Designing a minibinder for a methyltransferase DNA-binding domain

A tryptophan sits on a loop of our target, next to an isoleucine, in a site that also offers a hydrophobic stretch of helix and several lysines and arginines. The target is a methylated-DNA-[protein]-cysteine S-methyltransferase DNA binding domain-containing protein from a Candidatus Poseidoniales archaeon.

Here is the target: MNLPYKKKTAREKLATPHNLPEVKPAPEIWGGGTMVIPHPMQVRELMDSIPEGRVATLDEVRISLAGKNGADIACPMTSGIFMSIVAQASHEDKEEQGSFSVAYWRSLKRNGELNPKFPEGIEGQAKRLEAEGHSITHRGKKAFVEDFEKYLFQSL

And here is the starting binder, 91 residues long: QQQQEEEEENKAIEAKLAQQIERVFMRAMPEADAPQRARARRQRREMLKFFLNLLIEDGLLEILDEDDFDDDDDFDELEDELRRALRRRRQ

Structure prediction before any mutation:
């Protein structure tokens, strides 16, 4: 009996060989220039660099990715998706090995918004950020780090 | 069998991406006259071509599965960047 096709875990996705990062011409809607499609491990490295008590948004992550790779812009789609995969992989490590490999909760969406796609949802991310001294403001279904600009990690 | 299941997964990933890009453009497209609608259709086609090519040429099919595209929030950053770019080009 053949086994069914196995989906990759988030940890396996991070380890998959491929030809990233790649800098290529950006779509014309951005007026020309270049876009980097980052390596997921580059995203992981940036997320892992954020110390306790600090945060970064996808904007800061994408600016750093573009700079590290000599491009004008980092791909907003893959950067966001890879951030979620890094968070999922860190949660897998916590469940299997007892500790998070990356404190992914310190990574935010634009404008300081918490990410509902992260493990344990918005409530879990809020709890971890509150434990690090942040206040969380709820607006409908969304949540935000209050005054997040004061806590941005400057060396990202 | 393994190869056939992988091919079916890849087709599902491609279809999901195309669907999400179309949705992003429909949500981000401004109230438009005819020239803006034609420009938006061309831009949509170019964006779809660009992102589908990422799956094939840059190896994203080896990294991603269908579940990586199943949430509207996965595309918020692309939508925001599109809205900003569309505002700039109106000038």
């Amino acid at each position: 009996m053949n086994l069914p096709y196995k989906k990759k875990t988030a940890r396996e996705k991070l380890a998959t060989p491929h030809n990233l990062p790649e800098v290529k011409p950006a779509p014309e809607i951005w007026g020309g220039g270049t876009m980097v499609i980052p390596h997921p491990m580059q995203v992981r490295e940036l997320m892992d660099s954020i110390p306790e008590g600090r945060v970064a948004t996808l904007d800061e992550v994408r600016i750093s990715l573009a700079g590290k790779n000599g491009a004008d812009i980092a791909c907003p789609m893959t950067s966001g998706i890879f951030m979620s995969i890094v968070a999922q992989a860190s949660h897998e490590d916590k469940e299997e090995q007892g500790s998070f490999s990356v404190a992914y909760w310190r990574s935010l969406k634009r404008n300081g918004e918490l990410n509902p796609k992260f493990p344990e949802g918005i409530e879990g991310q809020a709890k971890r950020l509150e434990a690090e001294g942040h206040s969380i403001t709820h607006r409908g279904k969304k949540a935000f780090v209050e005054d997040f600009e004061k806590y941005l990690f400057q060396s990202l | 069998q393994q190869q056939q299941e992988e091919e079916e997964e890849n087709k599902a990933i491609e279809a999901k991406l195309a669907q999400q890009i179309e949705r992003v453009f429909m949500r981000a497209m401004p109230e438009a006259d005819a020239p803006q609608r034609a420009r938006a259709r061309r831009q949509r086609r170019e964006m779809l071509k660009f992102f589908l090519n990422l799956l094939i040429e840059d190896g994203l099919l080896e990294i991603l599965d269908e579940d990586d595209f199943d949430d509207d929030d996965d595309f918020d950053e692309l939508e925001d960047e599109l809205r900003r770019a569309l505002r700039r080009r109106r000038q």

Every structure and binding effect here is a model prediction, and experiments might say otherwise. Each variant makes several substitutions in the template, the best binder so far, so no single substitution can take the credit or blame.

We begin with E to M at position 6, F to Y at 69, L to F at 78 and R to L at 84. Applied to the template, these are predicted to disfavor binding. The binder's F69 rests against target I81, which tyrosine only grazes, perhaps because its hydroxyl suits that greasy surface poorly. Either residue at 78 touches target W30.

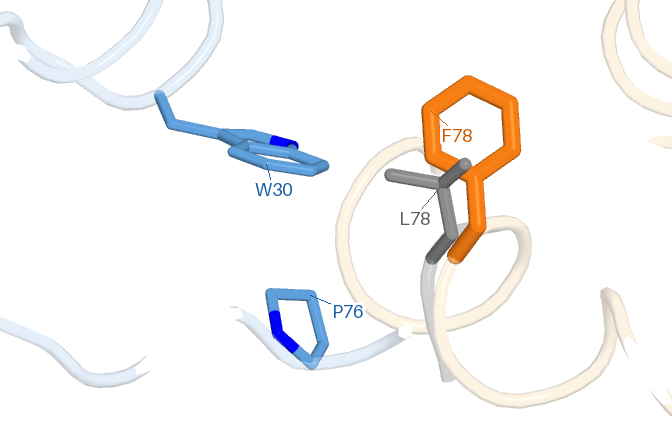
L to F at position 78 near target W30 and P76, with the old side chain gray, the new one orange and target residues blue. Only one of the repeated predictions is pictured each time, with dashes for its possible hydrogen bonds; a bond that most other predictions lack is treated as absent in the text.

Now take E to L at 62, F to Y at 69, E to I at 77 and R to Y at 89. What they do, basically, is sharply reduce predicted binding. Isoleucine keeps the packing at 77 but cannot reproduce glutamate's salt bridge and hydrogen bond to target R110. Position 89 also loses target E28 and I29.

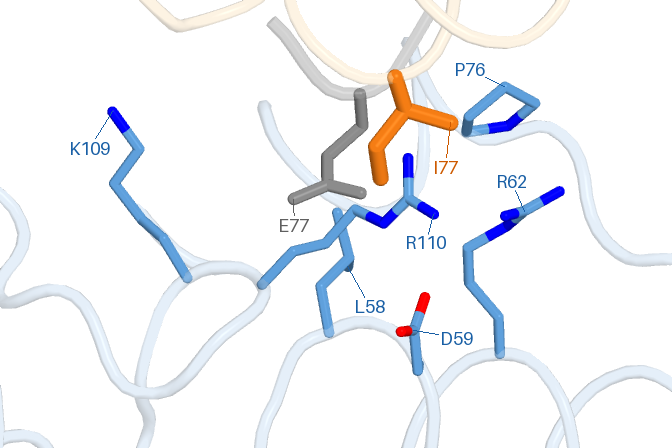
E to I at position 77, with target L58, R62, P76 and R110.

In this model, E to N at 5 and 6, E to Q at 9 and E to R at 62 appear to leave the binder better at binding the target. The arginine keeps the backbone hydrogen bond to target K8 and adds one to the backbone of target P17, while the binder's Q9 meets target Y5. Shedding acids near the target's lysine-rich opening stretch evidently can be tolerated. This becomes the template.

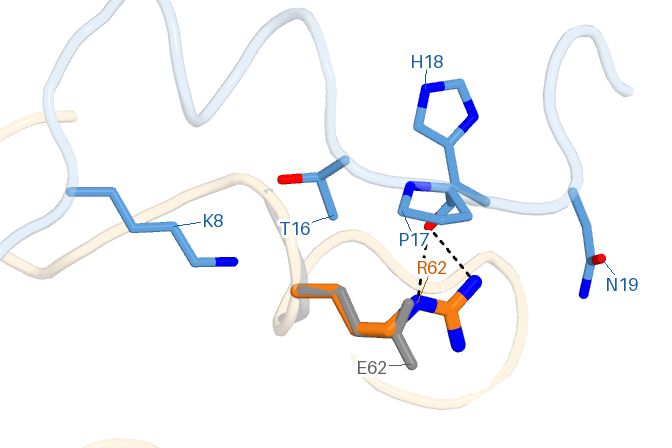
E to R at position 62, with target K8, P17 and H18.

For L to V at 64, D to Q at 65, E to D at 81 and L to W at 82, the prediction is binding greatly weakened relative to the template. Glutamine at 65 makes new contacts along target Y5 to K8, but gives up the salt bridge to target K13. That charge pair may matter more than the added contacts.

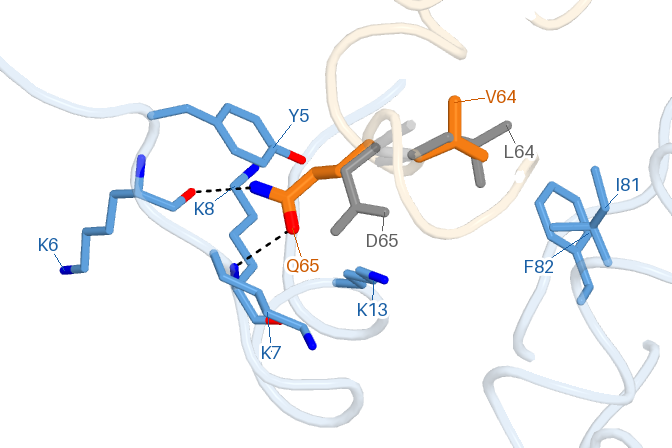
D to Q at position 65 and L to V at 64, with target Y5, K8, K13 and I81.

D to N at 76, E to S at 81, L to A at 82 and R to Q at 89, when placed in the template, shift modelled binding very unfavorably. Salt bridges to target K109 and R62 disappear from positions 76 and 81, and 89 lets go of target E28 and I29. The combined loss is a plausible cause.

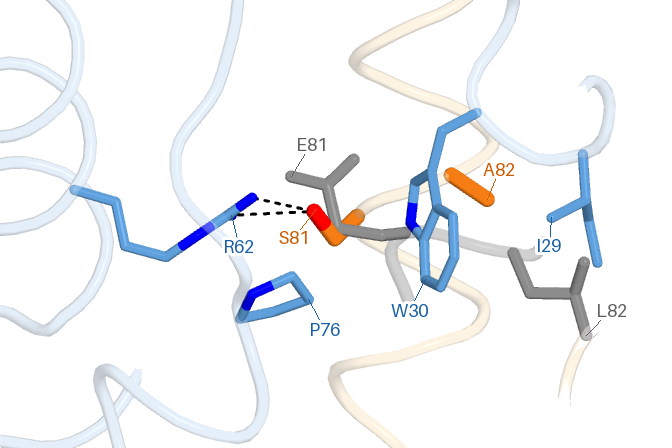
E to S at position 81 and L to A at 82, with target I29, W30, R62 and P76.

In the presence of F to L at 50, L to F at 54, L to V at 64 and E to F at 81, predicted binding appears essentially unaffected. Position 50 leaves target K24, P27 and M35, and the new ring at 54 takes up all of them, so one aromatic may be standing in for another. We keep the template.

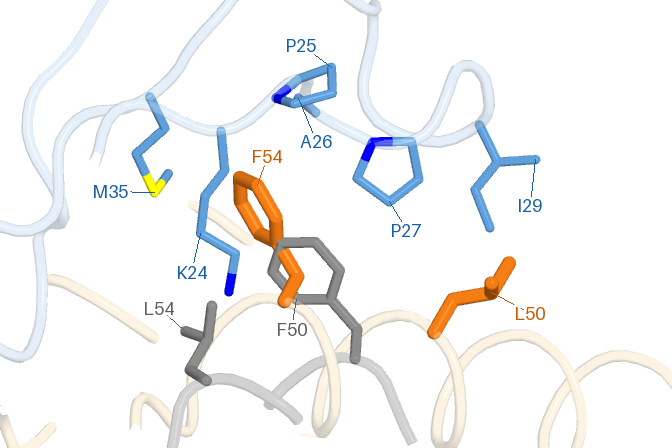
L to F at position 54 and F to L at 50, with target K24, P27 and M35, the old binder laid onto the new pose.

Applied to the template, D to A at 58, L to I at 78 and A to F at 85 favor computed binding. Alanine gives up a salt bridge to target K24, but also ends a likely repulsion with target E22. It settles against target L20 and forms a backbone hydrogen bond with target N19. The binder's F85 lies on target I29. We carry all three forward.

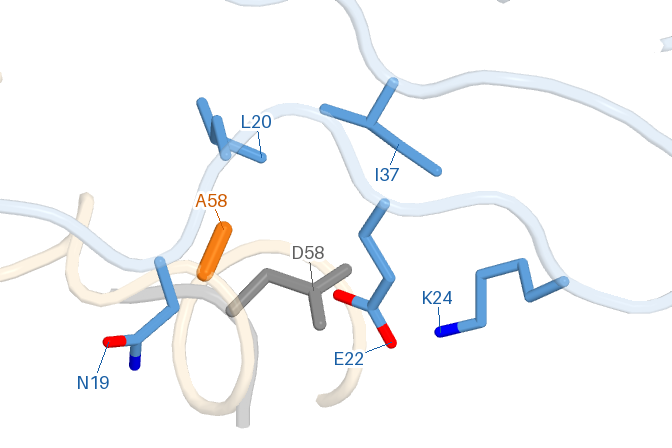
D to A at position 58, with target N19, L20, E22 and K24.

What M to L at 47, F to V at 50, R to H at 62 and D to Q at 68 do is cut predicted binding steeply. Valine no longer reaches target M35, histidine loses the hydrogen bond to target P17, and glutamine drops a salt bridge to target K13. The binder also shifts on the target, complicating any local explanation.

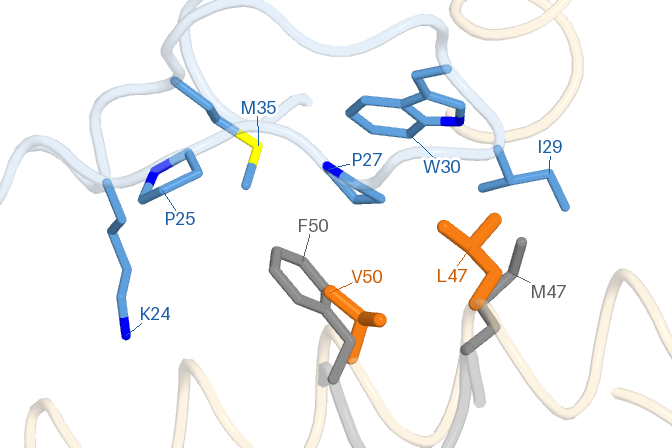
F to V at position 50 and M to L at 47, with target P27, I29, W30 and M35.

In this model, L to M at 55, D to W at 70, E to F at 77 and F to W at 85 leave the binder much worse at binding. The ring at 77 packs against target W30 and P76, but sacrifices what is by now a salt bridge to target R62. Neither 55 nor 70 holds a steady contact.

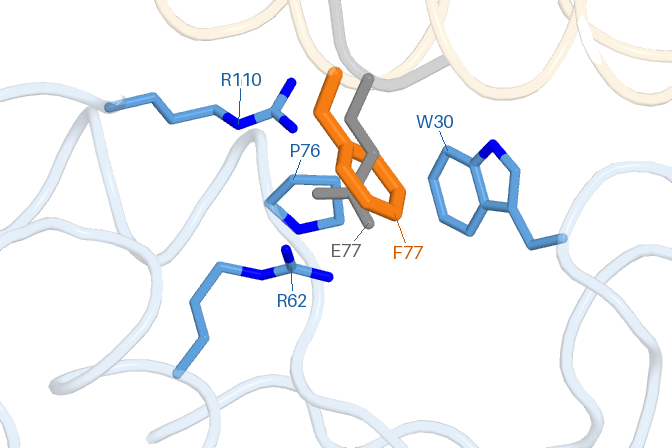
E to F at position 77, with target W30, R62, P76 and R110.

For E to K at 14, A to V at 28, M to V at 47 and E to S at 81, the computed call is improved binding. The binder's V47 sits more fully on target I29. Serine at 81 hydrogen-bonds to target W30, as does the binder's E77. The same serine appeared in an earlier losing variant, so context seems to matter: this time the glutamate it replaces has no salt bridge to lose. This is our new template.

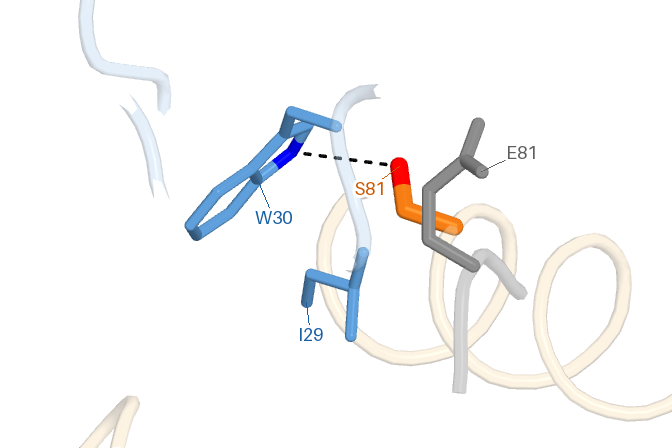
E to S at position 81, with target I29 and W30.

F to M at 50, E to Y at 57, I to E at 63 and F to K at 85 shift predicted binding strongly for the worse. Position 63 gains a salt bridge to target K8 but stops packing against target K13 and H18. Position 50 loses target K24 and M35, and lysine at 85 only brushes target I29. Charges seem a poor exchange for this packing.

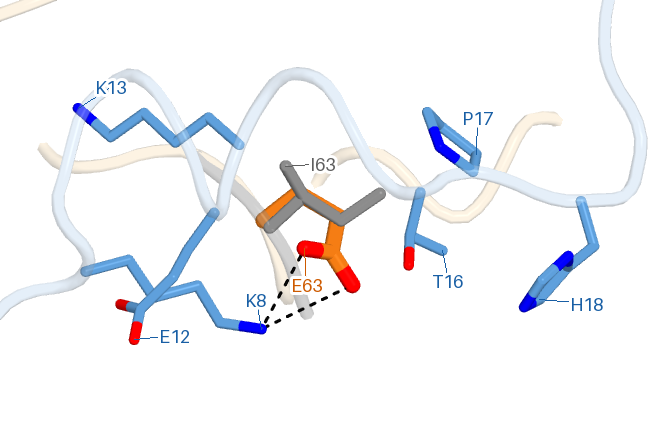
I to E at position 63, with target K8, K13, T16 and H18.

With L to K at 17, D to N at 73, D to E at 74 and F to G at 75, modelled binding appears greatly diminished. The binder moves, and all four positions end up without steady contacts. Losing the salt bridge from 73 to target K109 and the ring at 75 that covers target M77 could explain it.

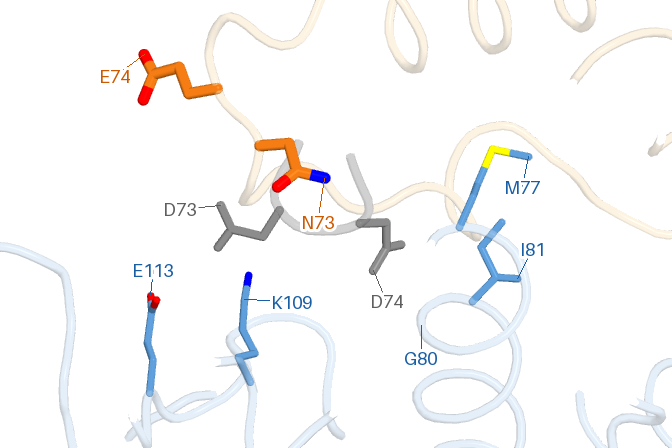
D to N at position 73 and D to E at 74, with target M77, G80 and K109.

Applied to the template, L to Y at 17, L to M at 64, D to S at 74 and S to L at 81 heavily disfavor predicted binding. Serine at 74 gains a hydrogen bond to the backbone of target M77, but leucine at 81 cannot hydrogen-bond to target W30. Backbone bonds to target N19 vanish too. The contacts do not clearly explain so large a drop.

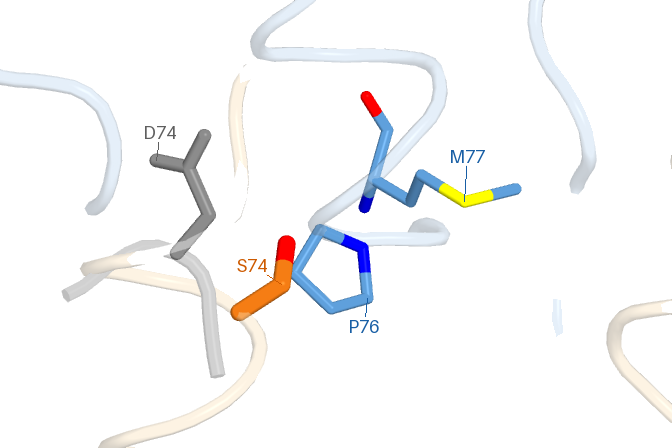
D to S at position 74, with target P76 and M77, the old binder laid onto the new pose.

What F to I at 50, F to M at 51, D to W at 65 and E to T at 77 do is greatly reduce expected binding. Isoleucine retains only target P27, positions 51 and 77 both lose target W30, and tryptophan at 65 forfeits the salt bridge to target K13. Several anchors seem to go at once.

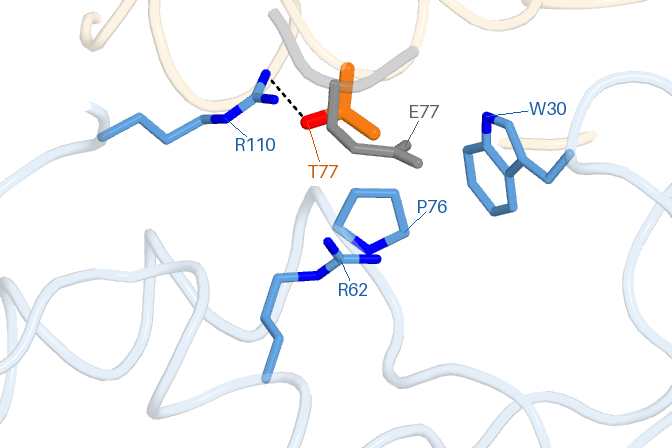
E to T at position 77, with target W30, R62, P76 and R110.

In this model, Q to K at 9, V to I at 47, D to E at 74 and R to Q at 89 leave the binder about as good at binding as before. Isoleucine still covers target I29, position 74 moves from target G80 to M77, and 89 is already out of contact. Glutamate at 74 thus seems tolerable by itself, and the template stays.

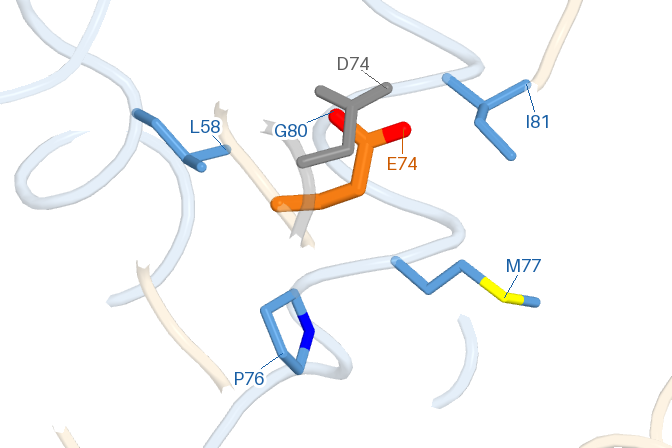
D to E at position 74, with target M77, G80 and I81.

The best design is therefore the variant that introduces K14, V28, V47 and S81, while inheriting N5, N6, Q9, R62, A58, I78 and F85. It is predicted to bind far better than the start, with a confidently modelled interface.

Its sequence is: QQQQNNEEQNKAIKAKLAQQIERVFMRVMPEADAPQRARARRQRREVLKFFLNLLIEAGLLRILDEDDFDDDDDFDEIEDSLRRFLRRRRQ

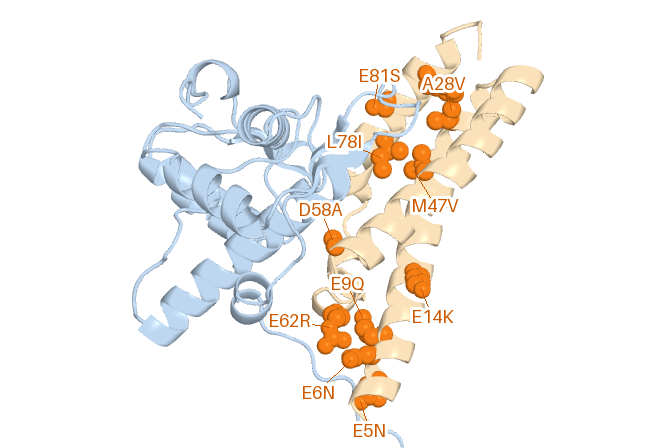
The final complex, with the target pale blue, the binder pale orange and side chains that differ from the start as orange spheres.

So what does this target want? The predictions favor hydrophobic cover for target I29 and W30, from the binder's V47, F51, I78 and F85, with S81 and E77 hydrogen-bonding to the tryptophan. They favor an aromatic ring against target K24, P27 and M35, from binder position 50 or possibly 54. The binder's F69 and F75 cover target M77, its I63 packs near target H18, and a small, neutral residue at 58 suits target N19 and L20.

Around that packing, the predictions favor acids: binder D65 and D68 for target K13, D71 and D73 for target K109, and E77 and D80 near target R110. They argue against stripping those charges, replacing the ring at 50 without a substitute, or putting charged residues at 63 and 85, though each of these lessons comes from substitutions made in groups.